Scientist: The target is a nuclear transport factor 2 family protein from Hyphomicrobiales: MAKMDMDGLWMVERAFWLDGVEAYEANLHDEAVMVFPGLGILDREAIIDSIRHAPRWTQLEMSDQRAITAGTTAVLAYAAEGRREGAEPYRARCISTYVKRPEGWRMISHQQTPV

The starting binder is: SLGRREAAEALRELFREVFSPEFAQRIPGPDEAREELLEAADAYEDADDGDAERAAKNVLAVFIGYIMFQVPEEHLDEAAAALRRERSILGLNQ

A model of the two together, with the target as the first chain:
């Protein structure tokens, strides 16, 4: 995978944190799932519907970033620190899996492990 | 109907419990969250029968967005228990 393609996926990953529900609608695979503590497994419909009601992170710092590609699959792993108005910083270690589709890359899974 | 009206009242009671003064201090925007949840419960009660499941899923989505995604770790177990009660009230158990 070219460096520019990988930089693009890191920008998409940031968009899932910083941008509104439109980023989710544009970048989630039809069969995407996410796992969060206390929520179980959320499918695409539940993810999008829930994000409509969540304040977006106003700042995001990523560290320990690692990316792995295998054919049409890319895995991003990182440590995140998110900040939003009126709340303490949120820290988690995260993993996201993207698959390449004709229309572009789509996130098919995401998991956060709070630190 | 009596079933949906009873469920909506149970949701309102649950949401009032969730927004105890102590819990409310732990999330950002607690007044907005409470208003949105109560509004979602009202919309669920008022939905046409053909829209009731979608309205129920919306109540759940509002709770997840305003509460579950924002609650501090030390309150996560309490919030998750409230979410399970909400799913049971709505008939949306996973």
């Amino acid at each position: 995978m070219a460096k520019m393609d990988m930089d693009g996926l890191w920008m998409v990953e940031r968009a899932f944190w910083l941008d509104g529900v439109e980023a989710y609608e544009a970048n989630l695979h039809d069969e995407a799932v996410m796992v969060f503590p206390g929520l179980g497994i959320l499918d695409r419909e539940a993810i999008i519907d829930s994000i409509r009601h969540a304040p977006r992170w106003t700042q995001l710092e990523m560290s320990d970033q690692r990316a792995i590609t295998a054919g049409t699959t890319a895995v991003l792993a990182y440590a995140a620190e998110g900040r939003r108005e009126g709340a303490e910083p949120y820290r988690a270690r995260c993993i996201s899996t993207y698959v390449k589709r004709p229309e572009g890359w789509r996130m098919i899974s995401h998991q956060q492990t709070p630190v | 109907s009596l079933g949906r009206r009873e469920a909506a009242e149970a949701l309102r009671e649950l949401f009032r419990e969730v927004f105890s003064p102590e819990f409310a201090q732990r999330i950002p925007g607690p007044d907005e969250a409470r208003e949105e949840l109560l509004e979602a419960a009202d919309a669920y009660e008022d939905a046409d029968d053909g829209d009731a499941e979608r309205a129920a899923k919306n109540v759940l989505a509002v709770f997840i967005g305003y509460i579950m995604f924002q609650v501090p770790e030390e309150h996560l177990d309490e919030a998750a228990a409230a979410l399970r009660r909400e799913r049971s009230i709505l008939g949306l158990n996973q």

Colleague: Every structure and binding outcome here is a computed prediction, not a measurement.

Scientist: Does changing the binder's Q to I at position 70 and L to Q at position 83 cost us any binding?

Colleague: Yes, predicted binding drops. Q70 rests against target P55 and R84, and L83 against target L39. With the polar and greasy side chains traded, the variant has no reliable placement, and either substitution could be responsible.

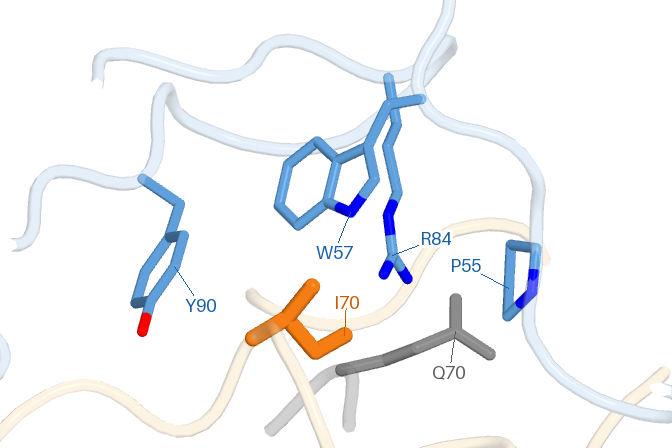
Q to I at position 70 near target P55, W57, R84 and Y90, with the old side chain gray, the new one orange and the target blue. These views use one predicted model apiece and draw its polar contacts as dashes; only those that persist from model to model count as bonds in the text.

Scientist: Is V to E at position 62 with Y to M at position 66 worth pursuing?

Colleague: No, it is predicted to bind far worse. Both original residues, on the binder's fourth helix, lie against target H53. Disturbing that nonpolar cover may explain why the pose becomes uncertain.

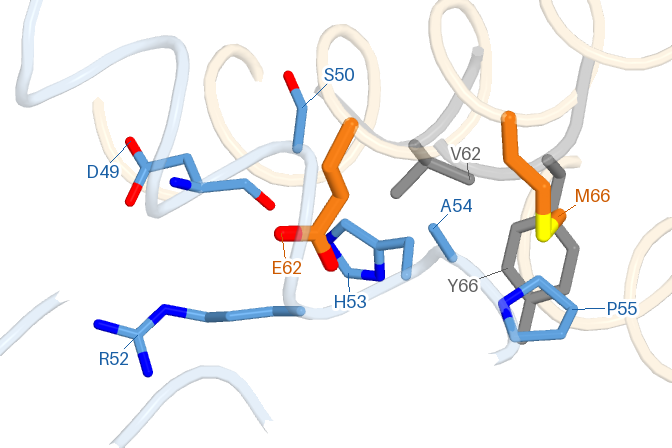
V to E at position 62 and Y to M at position 66, overlaid on the earlier pose near target H53 and P55.

Scientist: Could E to P at position 78 give a tighter hold?

Colleague: No, the modelled hold is much looser. E78 has no steady target contact, so contacts don't explain it. Proline lacks a backbone amide hydrogen and may disrupt the fifth helix here.

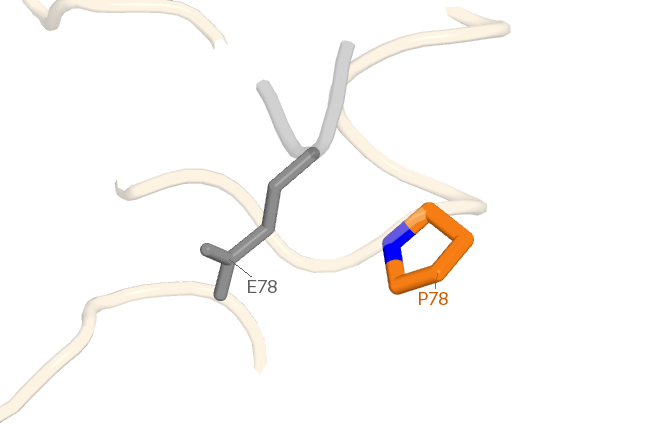
E to P at position 78, overlaid on the earlier pose, with no target residue close enough to draw.

Scientist: After F to D at position 69 and Q to E at position 70, how well does it bind?

Colleague: Far less well, the prediction says, with no dependable pose. F69 nestles among target F36, L39, S50 and I51, a mostly hydrophobic pocket where a carboxylate is probably costly to bury. The neighboring glutamate may also contribute.

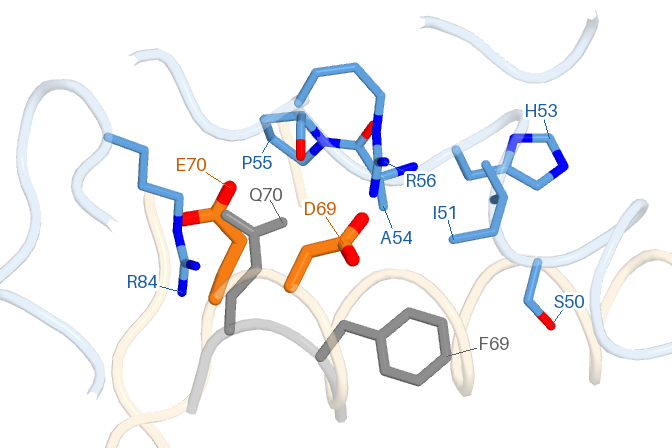
F to D at position 69 and Q to E at position 70, overlaid on the earlier pose near target S50, I51, P55 and R84.

Scientist: Evaluate Y to S at position 66 with L to Y at position 76: better, worse or equivalent?

Colleague: A worse predicted binder, with uncertain docking. Serine may be too short to cover target H53 as Y66 does, and tyrosine too bulky where L76 meets target P37.

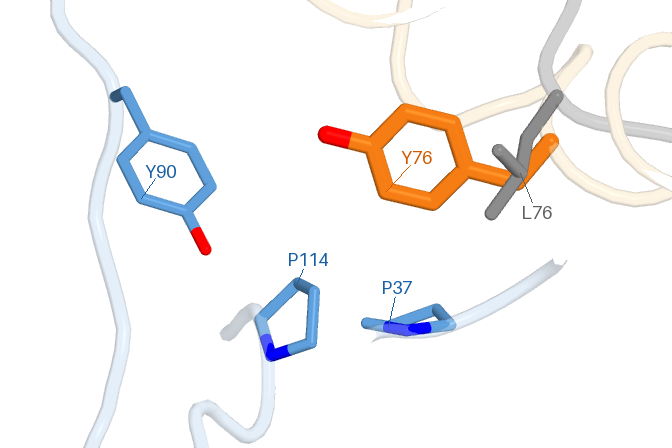
L to Y at position 76, overlaid on the earlier pose near target P37, Y90 and P114.

Scientist: What would you anticipate from Q to L at position 94?

Colleague: A large decline in predicted binding. This final binder residue makes no lasting target contact, so the contacts leave the result unexplained.

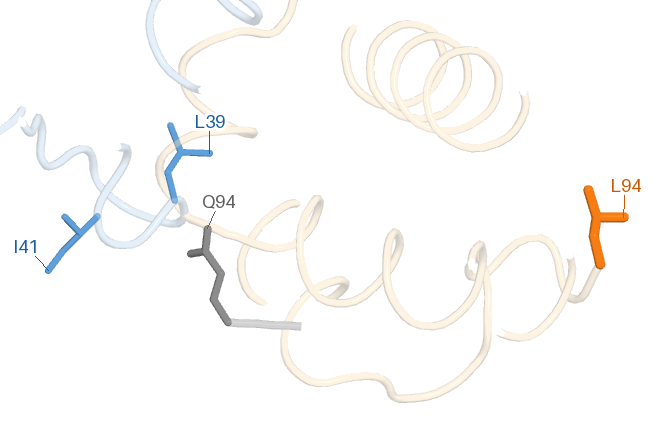
Q to L at position 94, overlaid on the earlier pose near target L39 and I41.

Scientist: Does I to M at position 64 cost us anything?

Colleague: Yes, a great deal of predicted binding. I64 sits against target L39 and S50, while the variant finds no convincing pose. Methionine is hydrophobic too, so isoleucine's compact, branched shape seems to matter.

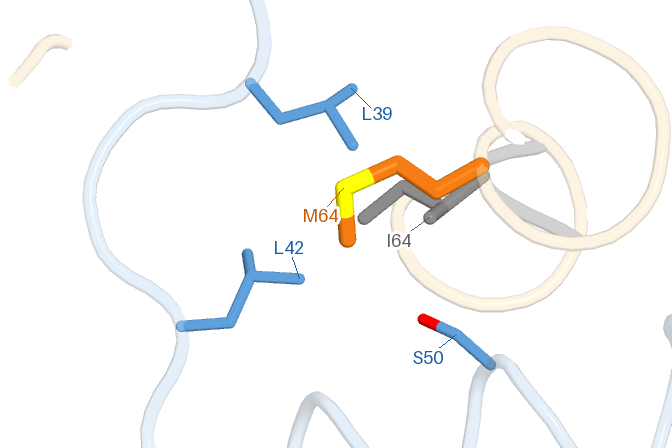
I to M at position 64, with target L39, L42 and S50.

Scientist: Is Y to R at position 66 with L to I at position 76 worth pursuing?

Colleague: Yes, it is predicted to bind far better and becomes the working design. Where tyrosine leaned on target H53, arginine hydrogen-bonds to that residue's backbone and lies along target P55. Its long stem and donor-rich tip plausibly suit both jobs, though the substitutions share the credit. I76 keeps the contact with target P37. Binder F69 also reaches target L42, while binder L83 slips from target L39.

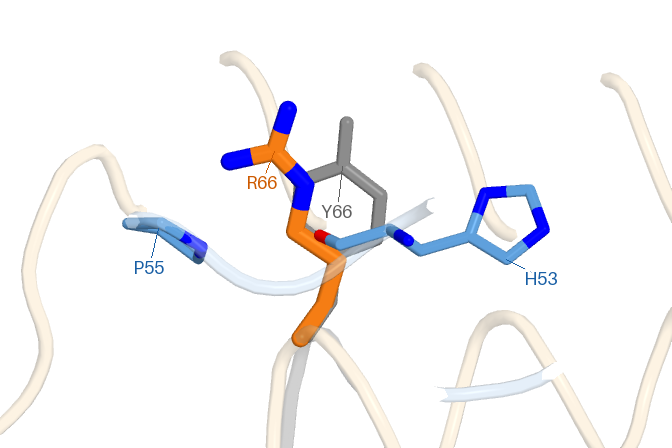
Y to R at position 66, with target H53 and P55.

Scientist: Could I to N at position 64 with F to Y at position 69 tighten the hold?

Colleague: No, the computed hold is looser. N64 still touches target L39 and now hydrogen-bonds to target S50, and Y69 keeps phenylalanine's contacts. Binder L83 and R87 also engage target L39, R87 through a backbone hydrogen bond. The new bonds may not repay the loss of isoleucine's hydrophobic surface, but neither substitution is isolated.

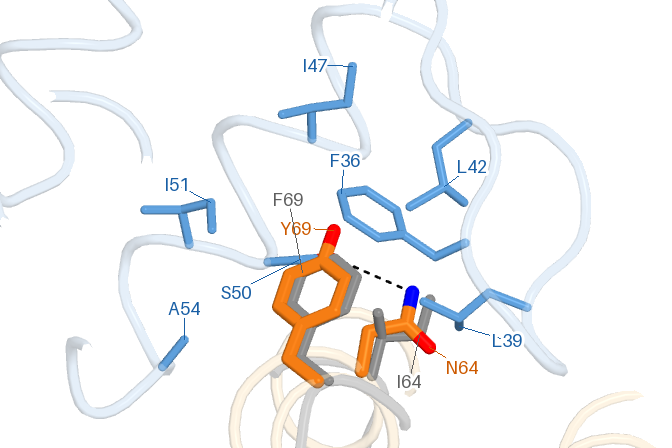
F to Y at position 69 and I to N at position 64, with target F36, L39, L42, S50 and I51.

Scientist: After L to Y at position 83, how well does it bind?

Colleague: Probably better, by the prediction, so this is the new working design. L83 only grazes target G38 and L39, whereas tyrosine settles against L39, its larger ring apparently closing the gap. Binder Q70 also gains a hydrogen bond to the backbone of target P55.

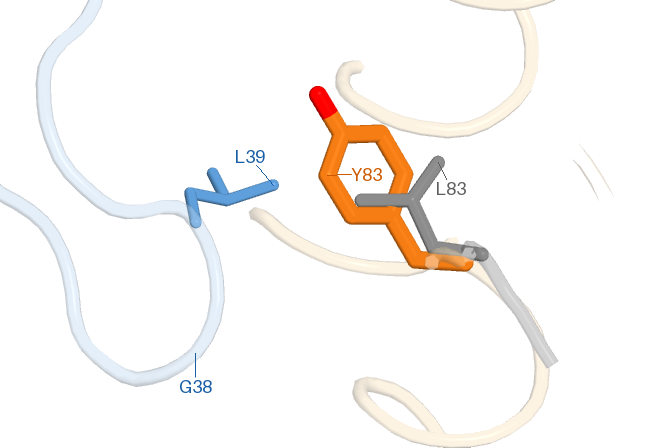
L to Y at position 83, with target G38 and L39.

Scientist: Evaluate I to M at position 27 with G to Q at position 65.

Colleague: A far worse predicted binder, with no trustworthy pose. I27 just brushes target G86. G65 passes close to target S50, H53, A54 and P55, where glutamine may lack room.

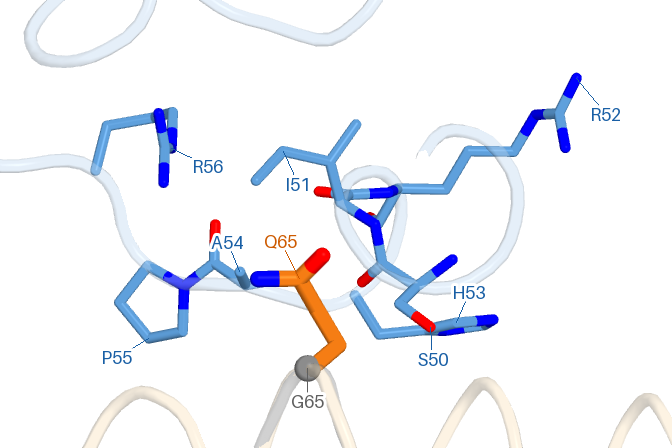
G to Q at position 65, overlaid on the earlier pose near target S50, H53, A54 and P55.

Scientist: What would you anticipate from P to L at position 28?

Colleague: A steep predicted decline, and the placement becomes unreliable. P28 sits in a binder loop against target P55 and R84. Its rigid ring may shape that loop in a way leucine cannot.

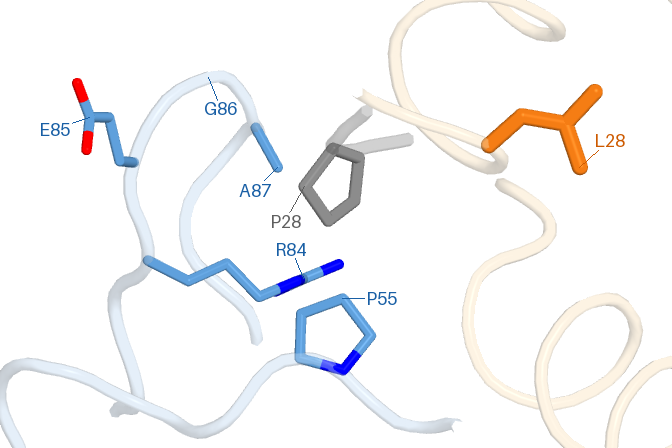
P to L at position 28, overlaid on the earlier pose near target P55 and R84 through A87.

Scientist: Does V to A at position 62 cost us anything?

Colleague: Yes, much predicted binding is lost, along with a clear pose. V62 presses against target H53, and alanine's lone methyl group probably cannot reproduce that fit.

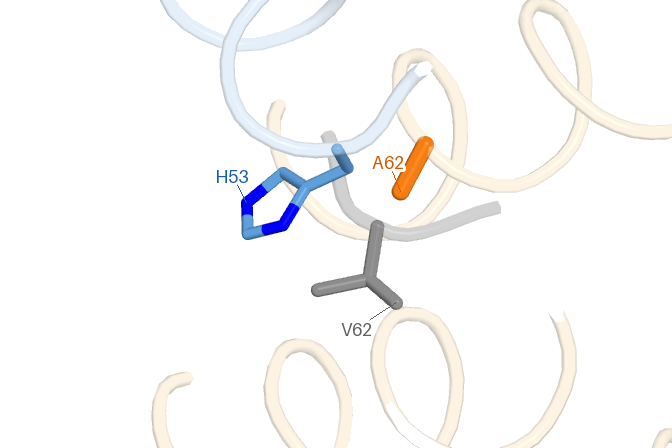
V to A at position 62, with target H53.

Scientist: Is F to K at position 69 with Q to E at position 70 worth pursuing?

Colleague: No, it is predicted to bind far worse. Lysine keeps only target F36 from the pocket phenylalanine fills. E70 forms a salt bridge with target R84 but gives up glutamine's hydrogen bonds to R84 and the P55 backbone. Binder R26 also loses its salt bridge with target E88, and binder R66 its packing against target H53. The new charge pair seems poor compensation.

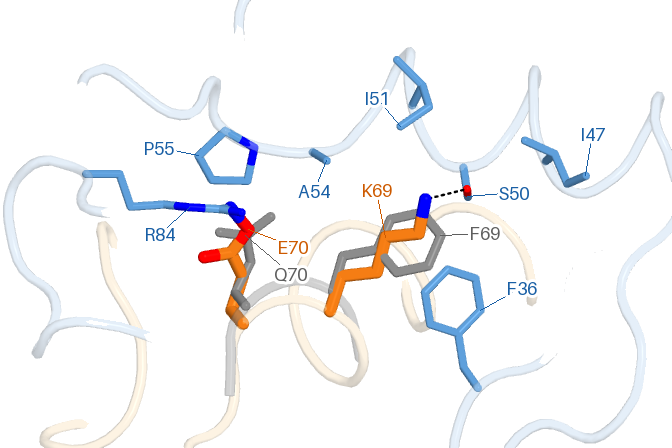
F to K at position 69 and Q to E at position 70, with target F36, I51, P55 and R84.

Scientist: Could A to L at position 61 with I to N at position 76 tighten the hold?

Colleague: No, the modelled hold is far looser and the pose doubtful. A61 fits against target D49, where leucine may be crowded. I76 meets target P37 and P114, nonpolar rings that likely suit asparagine poorly.

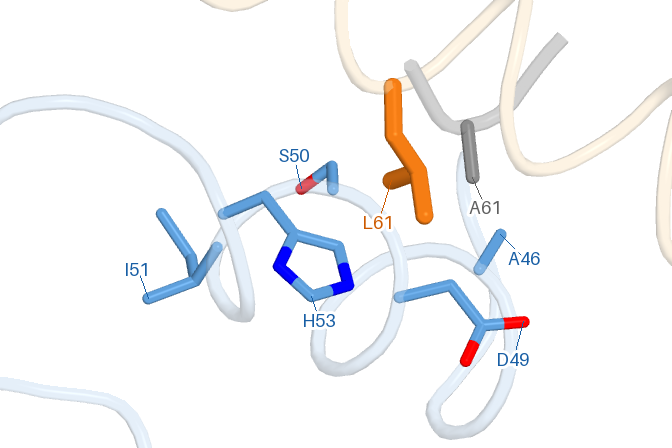
A to L at position 61, with target A46, D49, S50, I51 and H53.

Scientist: After Q to E at position 70 and A to H at position 80, how well does it bind?

Colleague: Much less well in the prediction, with no settled pose. Glutamate's side chain cannot donate a hydrogen bond to the backbone of target P55 as glutamine's can. Histidine may also crowd target G38, which A80 touches.

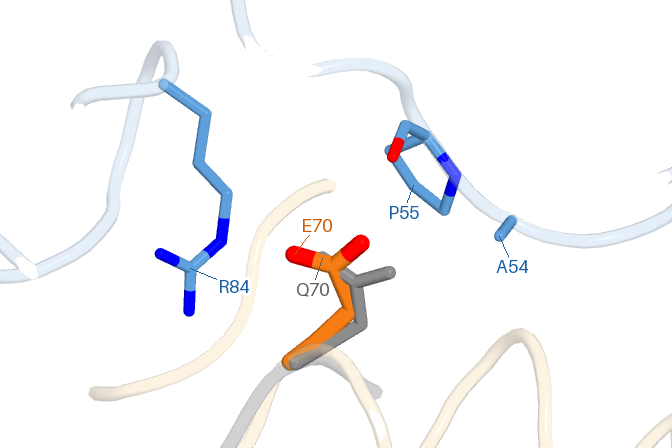
Q to E at position 70, overlaid on the earlier pose near target A54, P55 and R84.

Scientist: Evaluate K to E at position 57 with G to A at position 65.

Colleague: A far worse predicted binder, again without reliable docking. K57 skims target E45, so glutamate could be repelled. Even a methyl group might be too much where G65 faces target S50 and H53, though neither cause is established.

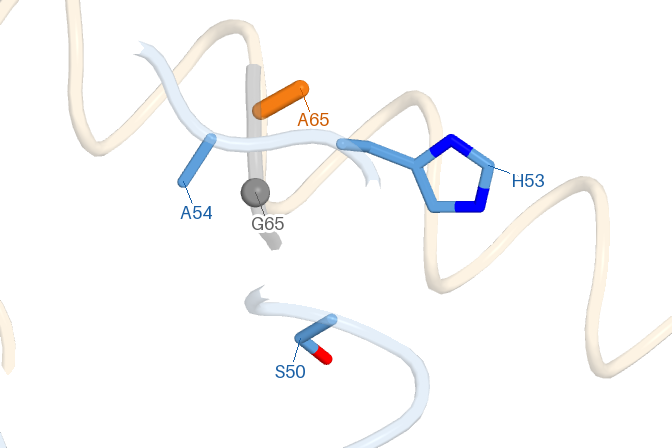
G to A at position 65, overlaid on the earlier pose near target S50, H53 and A54.

Scientist: What would you anticipate from F to Y at position 69 with E to P at position 73?

Colleague: A predicted improvement, making this the working design. Y69 keeps the pocket contacts, adds target A54 and hydrogen-bonds to target S50. P73 retains glutamate's contact with target P114 but drops V115; near the start of the fifth helix, proline may fit more easily than at position 78. Binder A61 gains target S50, while binder R66 stops packing against target H53. Tyrosine lost earlier alongside N64, so any benefit from it seems to depend on context.

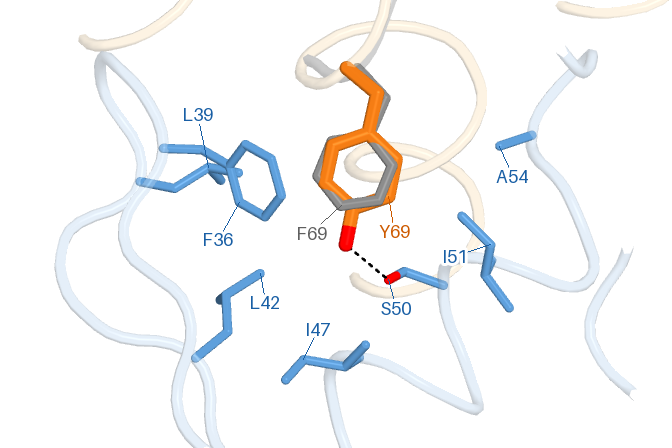
F to Y at position 69, with target F36, L39, L42, S50, I51 and A54.

Scientist: Does V to L at position 62 with Y to F at position 69 cost us anything?

Colleague: Yes, predicted binding falls sharply. L62 still meets target H53, but F69 loses target A54 and the hydrogen bond to S50. Binder A61 leaves target S50, and binder R66 trades its backbone hydrogen bond to target H53 for packing. Both the missing hydroxyl and the bulkier leucine could matter.

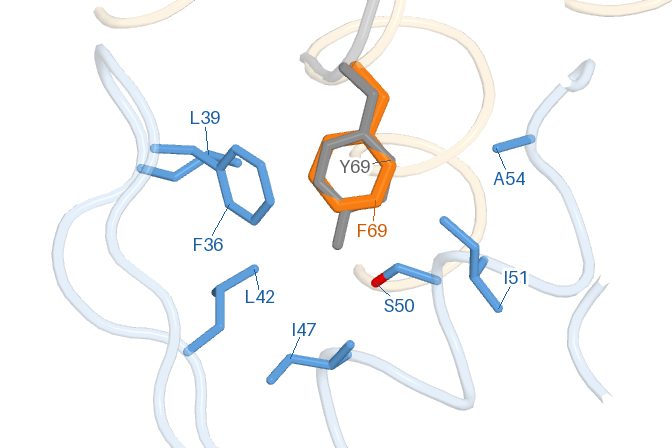
Y to F at position 69, with target F36, L39, L42, S50, I51 and A54.

Scientist: Which design is best overall?

Colleague: The one carrying R66, Y69, P73, I76 and Y83, predicted to bind far better than the start: SLGRREAAEALRELFREVFSPEFAQRIPGPDEAREELLEAADAYEDADDGDAERAAKNVLAVFIGRIMYQVPPEHIDEAAAAYRRERSILGLNQ

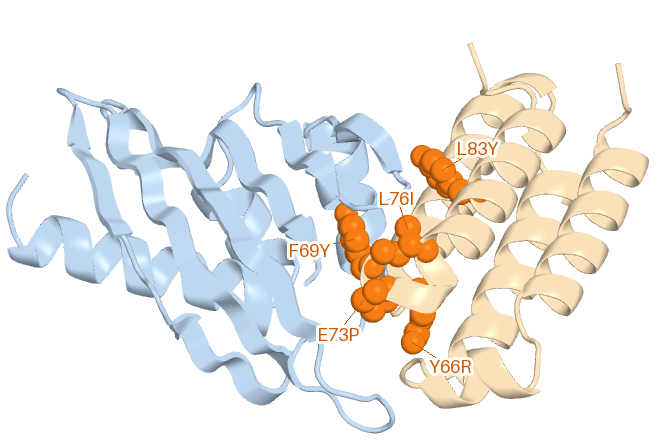
The final complex, with the target pale blue, the binder pale orange and side chains that differ from the start as orange spheres.

Scientist: What does this target want from a binder?

Colleague: The predictions favor an aromatic ring at binder position 69 among target F36, L39, L42 and I51, with tyrosine's hydroxyl reaching target S50. Binder I64, M68 and Y83 add hydrophobic cover around target L39. Along target H53, P55 and R84, they favor compact V62 and P28, with R66 and Q70 donating hydrogen bonds to the target's backbone. Binder P73 and I76 offer nonpolar surfaces to target P114 and P37, and binder R26 pairs with target E88.

Positions 61, 65 and 80 appear best kept small, though that evidence comes from paired substitutions. The predictions also argue against charge at 69, acid at 70, reshaping 28, 62 or 64, and proline at 78.